# Reading a nanobody's interface with an Hpt domain

The starting design is a 125-residue nanobody lying across the helices of an Hpt domain-containing protein from a Calditrichota bacterium. All the structures and outcomes here come from computational prediction, not from measurement.

Target sequence: MEIQSILDREELFERLDNDYELLQELIEMFLEDYPSLVSEIESAVASKNSENLKIAAHTLKGSVGNFCAQGAFDAAFVLEQCGSKNDFSQIDVQLVQLRREMEQVETALKALAEEL

Starting nanobody: QVQLQESGGGLVQPGGSLRLSCAASGFNFGRYVMGWFRQAPGKEREFVAASGTFRSGPNYADSVKGRFTISTDNAKNTVYLQMNSLNSGDTAVYYCAAQYLSIDFEDGADDYSYWGQGTQVTVSS

Predicted starting complex, target first:
């Protein structure tokens, strides 16, 4: 059984052609922006607005995908599907999972930024 | 509330020019890649142009390279599509779209989260 990393660092560095200064800028922008992205998902859930949930989850999915963060990507995708299907039956569980993944991504990105 | 509103469409003769505009609000414009797509009757929506990504400047579908130019005015939160040398194959509804700024270029409609309602461009002699 392999230890799963929060970020696929090898893929991330390859995609950026090892441009570590660009990576530093991307991390800074994401850490600034992601709380608002998560907040839009939470607002859509609170109002049971399926279209807004789909759109907000899709946006977060793309943003974490920039960093090869598969766990967060999958959690956002599940929420996007909840929006597409207008299915809020498991939504509290899915929000808890997303928040856990986002905390791990934040921690990993802060650590990565210190290494650069 | 995110809103994308296209304008500038119309009827034009072959060889003519049009400039489309898309005014954006409700998000941080500088954090998004803006794109243009089009859809002709009976066809699937197709990529036309995107502004820059982290890694690259503007990108264009092969069918419009050299004839169309995408540009942005960050002060006005507006993206433009300058369309020159128009032909009948350019007749379509043109849509403005936005996606959160990405590392790599994405030309699929599924990569864009926000969409305008479209503006009609008709090229007819």
């Amino acid at each position: 059984m392999e230890i799963q990393s929060i970020l696929d660092r090898e893929e991330l560095f390859e995609r950026l052609d090892n441009d570590y200064e660009l990576l530093q800028e991307l991390i800074e922008m994401f850490l600034e922006d992601y709380p608002s992205l998560v907040s839009e998902i939470e607002s859509a859930v609170a109002s049971k607005n399926s279209e807004n949930l789909k759109i907000a989850a899709h946006t977060l999915k793309g943003s974490v995908g920039n960093f090869c963060a598969q766990g967060a990507f999958d959690a956002a995708f599940v929420l996007e599907q909840c929006g597409s299907k207008n299915d809020f039956s498991q939504i509290d569980v899915q929000l808890v999972q997303l928040r856990r993944e986002m905390e791990q991504v934040e921690t990993a990105l802060k650590a990565l930024a210190e290494e650069l | 509330q995110v809103q994308l509103q296209e304008s500038g469409g119309g009827l034009v003769q072959p060889g003519g020019s049009l400039r489309l505009s898309c005014a954006a609000s409700g998000f941080n414009f500088g954090r998004y890649v803006m794109g243009w797509f089009r859809q002709a009757p009976g066809k699937e929506r197709e990529f036309v142009a995107a502004s820059g990504t982290f890694r690259s400047g503007p990108n264009y579908a092969d069918s419009v390279k050299g004839r169309f130019t995408i540009s942005t005015d960050n002060a006005k939160n507006t993206v433009y599509l300058q369309m020159n040398s128009l032909n009948s194959g350019d007749t379509a509804v043109y849509y403005c779209a936005a996606q959160y700024l990405s590392i790599d270029f994405e030309d699929g409609a599924d990569d864009y989260s926000y969409w305008g309602q479209g503006t009609q461009v008709t090229v007819s002699s």

Residues are numbered sequentially along each chain, without an antibody numbering scheme.

All three binding loops reach the target. In CDR1, Arg31 forms salt bridges with the target's Glu32 and Asp33. In CDR2, Phe54 and Arg55 rest on a patch formed by the target's Leu16, Leu22, Leu26 and Met29. CDR3 stretches from the target's Arg15 past Asn66 to Ile55, His58 and Thr59. Each round tests replacements in the parent sequence, the best design up to that point.

## Round 1

Are Y32V, F54L and I103L together predicted to improve on the parent sequence? No, they are a step backward.

In CDR1, Val32 gives up tyrosine's faint contact with the target's Leu37 and Thr59. In CDR2, Leu54 still meets the target's Leu22 and Leu26 but no longer Met29. In CDR3, Leu103 trades side-chain contact with the target's Asn66 for Leu22. The two smaller side chains may cover less surface, though no single replacement can be blamed.

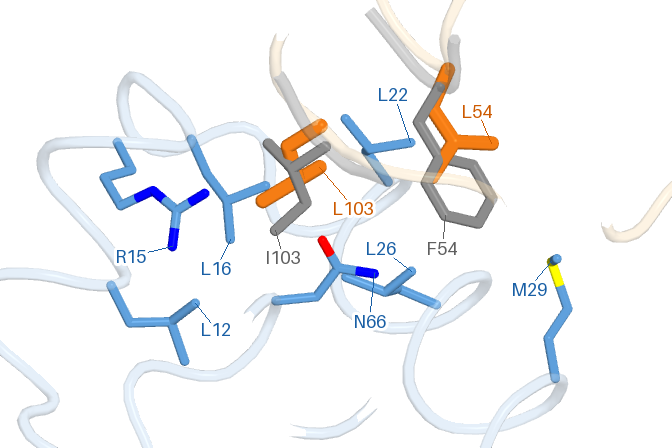
I103L and F54L near the target's Leu16, Leu22, Leu26, Met29 and Asn66, with old side chains gray, new ones orange and target residues blue. The close-ups each come from a single predicted structure, whose polar contacts are dashed; the discussion ignores those that don't recur across predictions.

## Round 2

Do R31S and D104E reduce predicted binding? No, they increase it, and both are carried forward.

Ser31 exchanges arginine's salt bridges for a hydrogen bond to the target's Asp33, which the binder's Asn28 now bonds as well. In CDR3, Glu104 keeps the salt bridge to the target's Arg15, and its longer side chain also lies against that residue. The binder's Tyr32 and Tyr100 settle against the target's Thr59, while two hydrogen bonds to His58 disappear. A small residue at 31 may let its neighbors approach more closely.

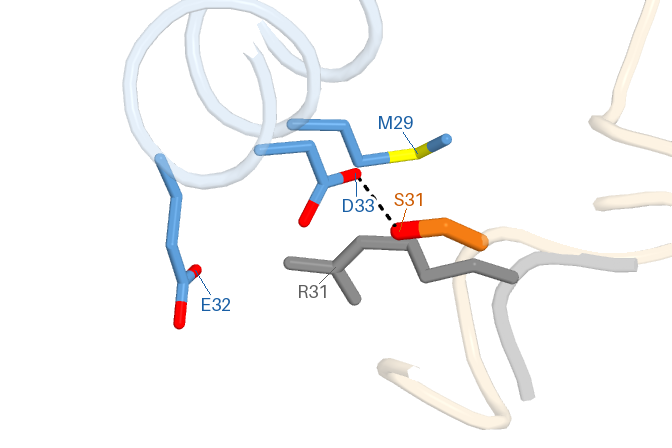
R31S beside the target's Met29, Glu32 and Asp33.

## Round 3

Is S102Q with S113Y a predicted upgrade? No, it's a downgrade.

These CDR3 serines hydrogen-bond to the target's Asn66 and Thr59, respectively. Gln102 instead touches the target's Gly62, and Tyr113 leans on Ile55 and His58. The binder's Asp111 also loses its backbone bond to His58. The added bulk apparently does not repay the lost hydrogen bonds.

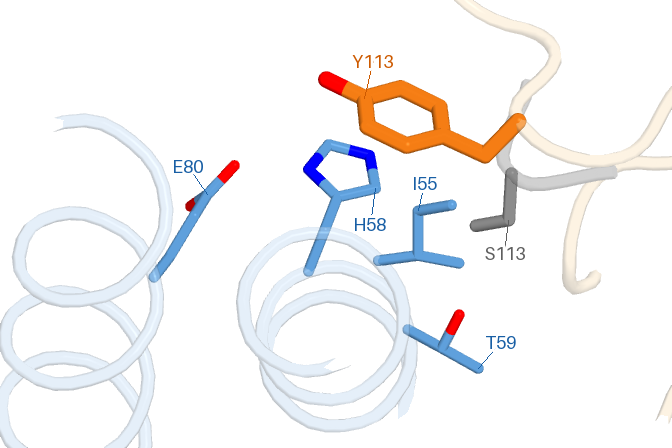
S113Y near the target's Ile55, His58 and Thr59.

## Round 4

Would Y100F and Y114F be expected to improve binding? No, they are a large step backward.

Each replacement removes a hydroxyl from CDR3. Tyr100 bonds to the target's Asp33 and touches Thr59 and Ser63, whereas Phe100 retains only Ser63. Phe114 stays against the target's Ile55 but cannot make tyrosine's bond to Glu40. The binder's Asn28 also lets go of Asp33. At least one of these hydroxyls probably matters as a donor to an acidic partner.

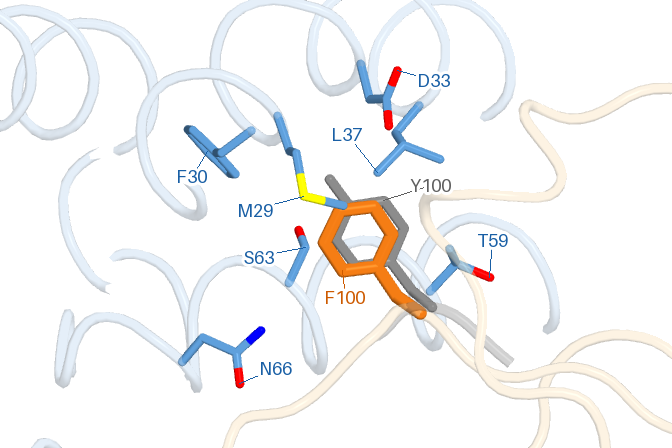
Y100F near the target's Asp33, Leu37, Thr59 and Ser63.

## Round 5

Do N28K, S31M and Y114K weaken modelled binding? Yes, they weaken it.

Lys28 turns a hydrogen bond with the target's Asp33 into a salt bridge, but Met31 abandons Asp33 and rests on Met29. Lys114 only grazes the target's Ile55 and Thr59, losing the ring's packing and the bond to Glu40. A flexible, exposed salt bridge often contributes little, which may be why this one does not cover the losses.

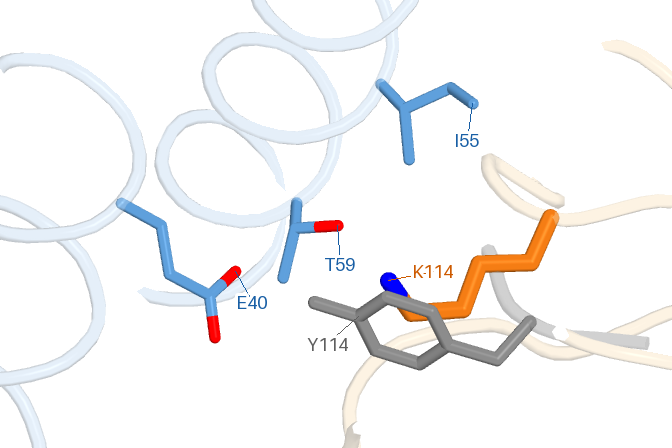
Y114K near the target's Glu40, Ile55 and Thr59.

## Round 6

Are S31N, L101W and Y114Q an upgrade in the predictions? No, they are a steep downgrade.

In CDR3, Trp101 extends leucine's contact with the target's Met29 to Leu26, Asn66 and Phe67. However, Asn31 and Asn28 make no hydrogen bond to the target's Asp33, and Gln114 leaves Ile55 and Glu40 to bond with Thr59. Any benefit from the larger hydrophobic side chain may be hidden by these losses.

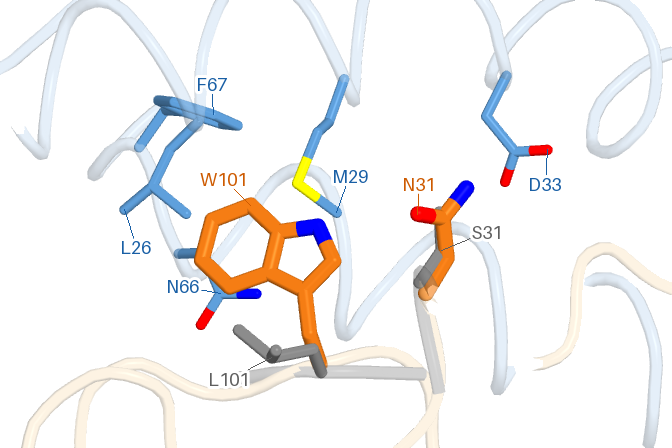
L101W and S31N near the target's Leu26, Met29, Asp33, Asn66 and Phe67.

## Round 7

Are F54V, Y100Q and I103L predicted to outperform the parent sequence? No, they fall far behind.

In the parent sequence, Phe54 meets the target's Leu22 and Glu25, Tyr100 bonds to Asp33, and Ile103 sits against Leu16, Leu26 and Asn66. The variant yields no reliable binding arrangement, so its contacts cannot explain the result. Removing two aromatic rings at once is a plausible cause.

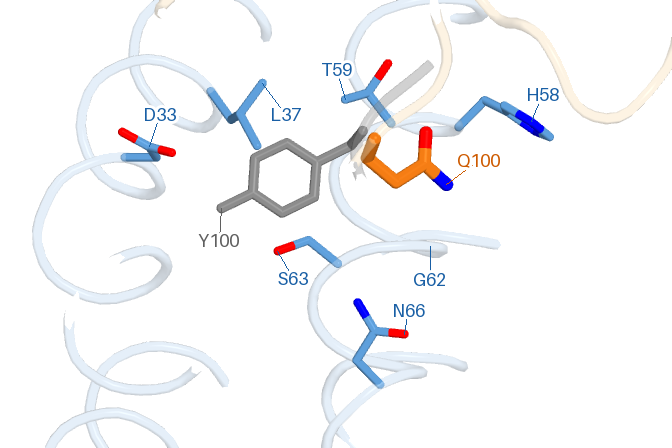
Y100Q near the target's Asp33, Leu37, Thr59 and Ser63.

## Round 8

Do F54I, S102T and D110E lower predicted binding? No, they raise it, and all three join the parent sequence.

Ile54 lies against the target's Leu22 and Leu26, where phenylalanine met Leu22 and Glu25, and the neighboring Arg55 regains contact with the target's Leu16. In CDR3, Glu110 makes a backbone hydrogen bond to the target's His58, which Asp110 only brushed. Thr102 loses serine's bond to the target's Asn66. A closer fit on the leucine patch and at His58 may outweigh that loss.

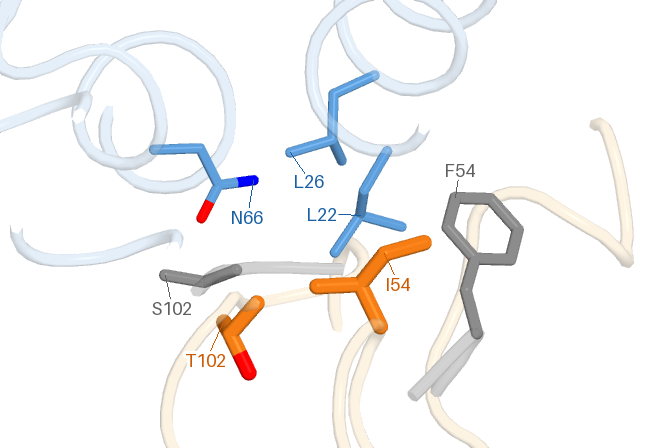
F54I and S102T near the target's Leu22, Leu26 and Asn66, with the old binder overlaid on the new pose.

## Round 9

Is Q99M with E106R a computed upgrade? Yes, it's an upgrade, and both replacements are kept.

Neither of the original CDR3 residues has a lasting contact with the target, nor does Met99. Arg106 brings a positive charge near the target's Arg15, which is normally unfavorable, and the binder's Tyr100 loses contact with Thr59. The contacts do not explain this gain.

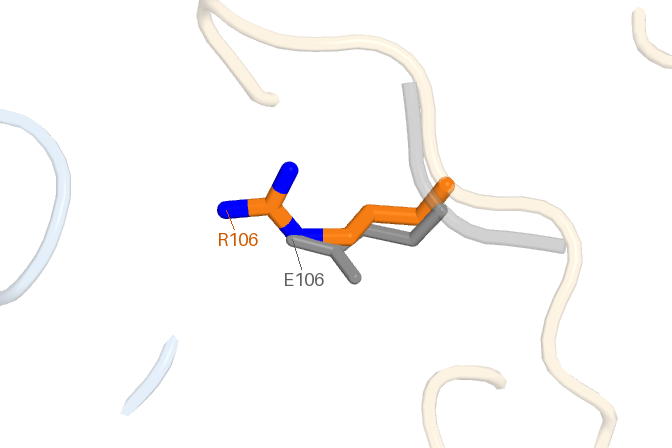
E106R, with no target residue close enough to be drawn.

## Round 10

Should we expect I54L and S113I to improve binding? No, they are a major step backward.

Leu54 touches the same target residues as isoleucine, Leu22 and Leu26. Ile113 swaps serine's hydrogen bond to the target's Thr59 for contact with Ile55 and His58, and the binder's Asp111 loses its backbone bond to His58. This echoes round 3 and suggests that bulk at 113 disturbs the loop, although the altered shape at 54 could also contribute.

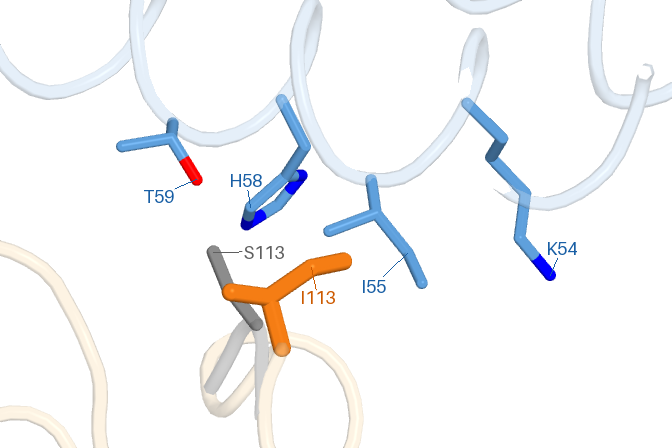
S113I near the target's Lys54, Ile55, His58 and Thr59.

## Round 11

Do S31P, R55P and Y114F reduce modelled binding? Yes, they reduce it sharply.

Arg55 bonds to the backbone of the target's Arg15, forms a salt bridge with Asp17 and lies along Leu16 and Leu22. Pro55 keeps only Leu22. Pro31 touches the target's Asp33 but cannot donate a hydrogen bond, and the binder's Asn28 loses its own. Phe114 preserves the contact with the target's Ile55, so the prolines, which also constrain the backbone, are the likelier cause.

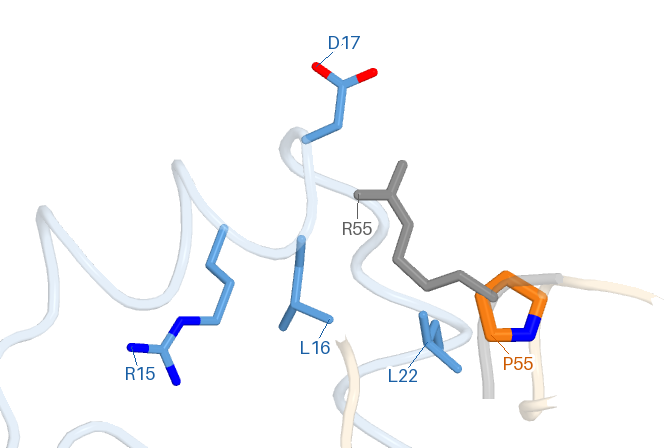
R55P near the target's Arg15, Leu16, Asp17 and Leu22.

## Round 12

Is S31L with Y100R an upgrade in predicted binding? No, it's a large downgrade.

Arg100 forms a salt bridge with the target's Asp33 and still touches Ser63, but lacks tyrosine's contact with Leu37. Leu31 rests on the target's Met29 and Asp33 without serine's hydrogen bond, and the binder's Asn28 loses its bond too. Asp33 seems better served by several neutral donors than by one opposite charge.

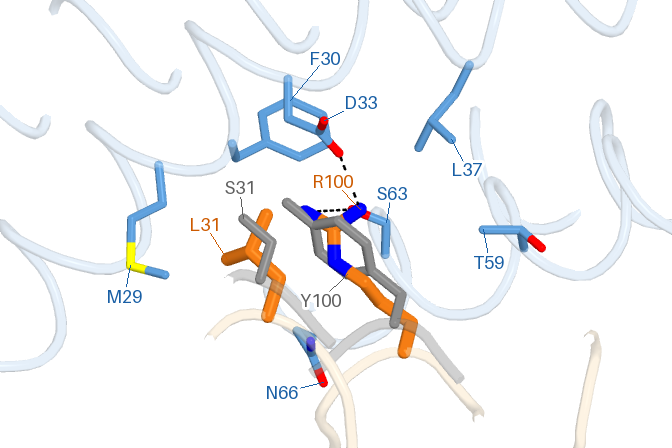
Y100R and S31L near the target's Met29, Asp33, Leu37 and Ser63.

## Round 13

Are I54T and L101P predicted to better the parent sequence? No, they do much worse.

Pro101 retains leucine's contact with the target's Met29 and the backbone bond to Asn66. Polar Thr54 leaves the target's Leu22 and Leu26 to bond with Glu25. The binder's Arg55 shifts from the target's Arg15 and Leu16 to salt bridges with Asp19 and Glu21. Uncovering the leucine patch probably costs more than these polar contacts return, though proline may also strain CDR3.

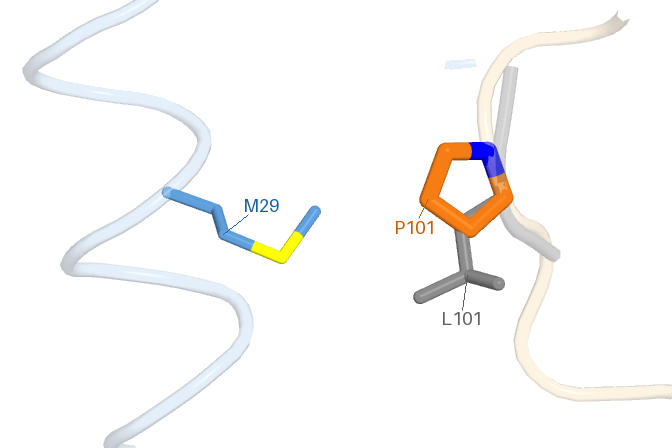
L101P beside the target's Met29.

## Round 14

Do I103G, E104Y and D111E cut computed binding? Yes, substantially.

Ile103 fits among the target's Arg15, Leu16, Leu26 and Asn66, while Gly103 scarcely reaches Asn66 and loses the backbone bond to it. Tyr104 offers the target's Arg15 a hydrogen bond in place of a salt bridge. Glu111 keeps the backbone bond to the target's His58. The emptied hydrophobic site and lost charge pair are the likely costs, along with the binder's Arg55 slipping off Arg15 and Leu16.

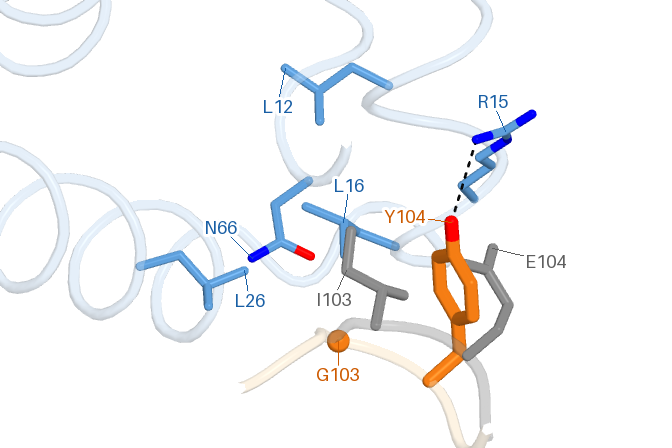
I103G and E104Y near the target's Arg15, Leu16, Leu26 and Asn66.

## Round 15

Are S31G, E110L and S113G a modelled upgrade? No, they are a downgrade.

Gly31 and Gly113 lack the hydroxyls that bond to the target's Asp33 and Thr59. Leu110 only skims the target's His58, without the backbone bond that Glu110 makes. Smallness alone does not seem sufficient at the serine positions, although the change at 110 may share the cost.

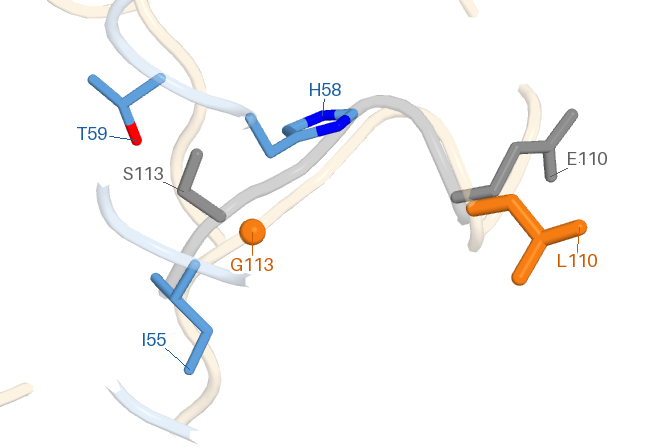
S113G and E110L near the target's Ile55, His58 and Thr59.

## Round 16

Would Y100R and E104L be predicted to improve binding? No, they are a big step backward.

The nanobody shifts on the target. Arg100 forms salt bridges with the target's Asp33 and Glu40 and a hydrogen bond to Ser36, while Leu104 gives up the salt bridge to Arg15 and moves onto Leu26. The binder's Asn28 and Ser31 both lose their bonds to Asp33. The new contacts apparently cannot make up for the displaced ones.

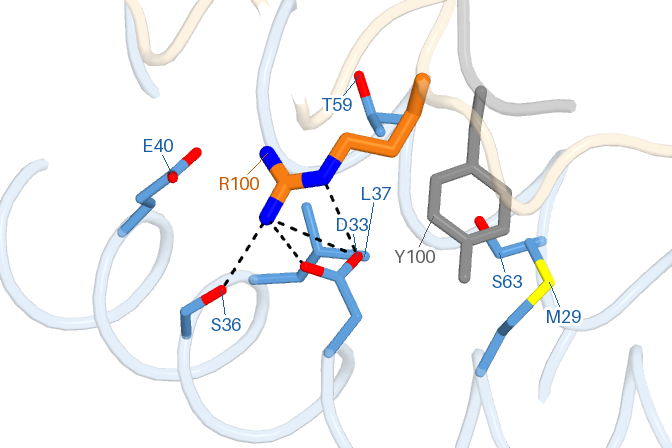
Y100R near the target's Asp33, Ser36, Leu37, Glu40 and Thr59.

## The resulting design

The best design overall comes from round 9 and carries R31S, F54I, Q99M, S102T, D104E, E106R and D110E. It is predicted to bind far better than the starting design, and its interface is modelled with confidence.

Final nanobody: QVQLQESGGGLVQPGGSLRLSCAASGFNFGSYVMGWFRQAPGKEREFVAASGTIRSGPNYADSVKGRFTISTDNAKNTVYLQMNSLNSGDTAVYYCAAMYLTIEFRDGAEDYSYWGQGTQVTVSS

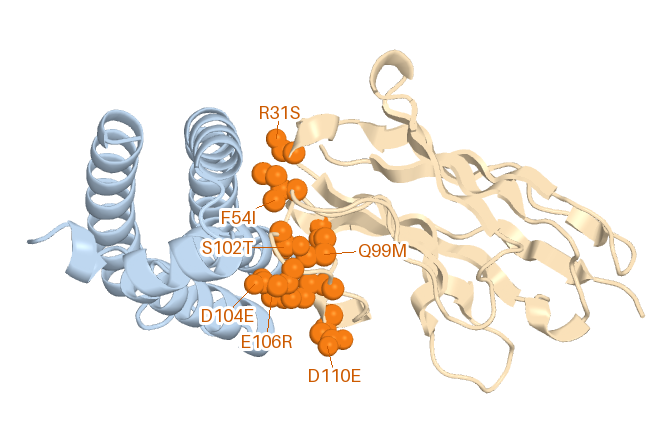
The whole final complex, with the target pale blue, the binder pale orange and side chains that differ from the start shown as orange spheres.

## What this target wants from a binder

Because every round combines replacements, the preferences at individual positions are inferences.

Around the target's Asp33, the predictions favor neutral hydrogen-bond donors: the binder's Asn28, Ser31 and Tyr100, the last also covering the target's Leu37 and Ser63. Every variant that replaces Tyr100 fares far worse.

On the target's Leu16, Leu22, Leu26 and Met29, they favor the binder's hydrophobic Ile54, Leu101 and Ile103, with backbone bonds from 101 and 103 to the target's Asn66. At the edge of this patch, the binder's Arg55 reaches the target's Asp17 and the backbone of Arg15, and its Glu104 pairs with Arg15's charge.

Along the target's Ile55, His58 and Thr59, they favor Tyr114 against Ile55, backbone bonds from binder positions 110 and 111 to His58, and a small hydroxyl side chain at 113 for Thr59.

The predictions disfavor designs with bulk at binder position 113, anything tried in place of Ser31, a polar residue at 54, glycine at 103, an uncharged residue at 104 or the prolines tested in the loops. Extra salt bridges or broader packing do not pay off in these models when they come at the expense of the established hydrogen bonds.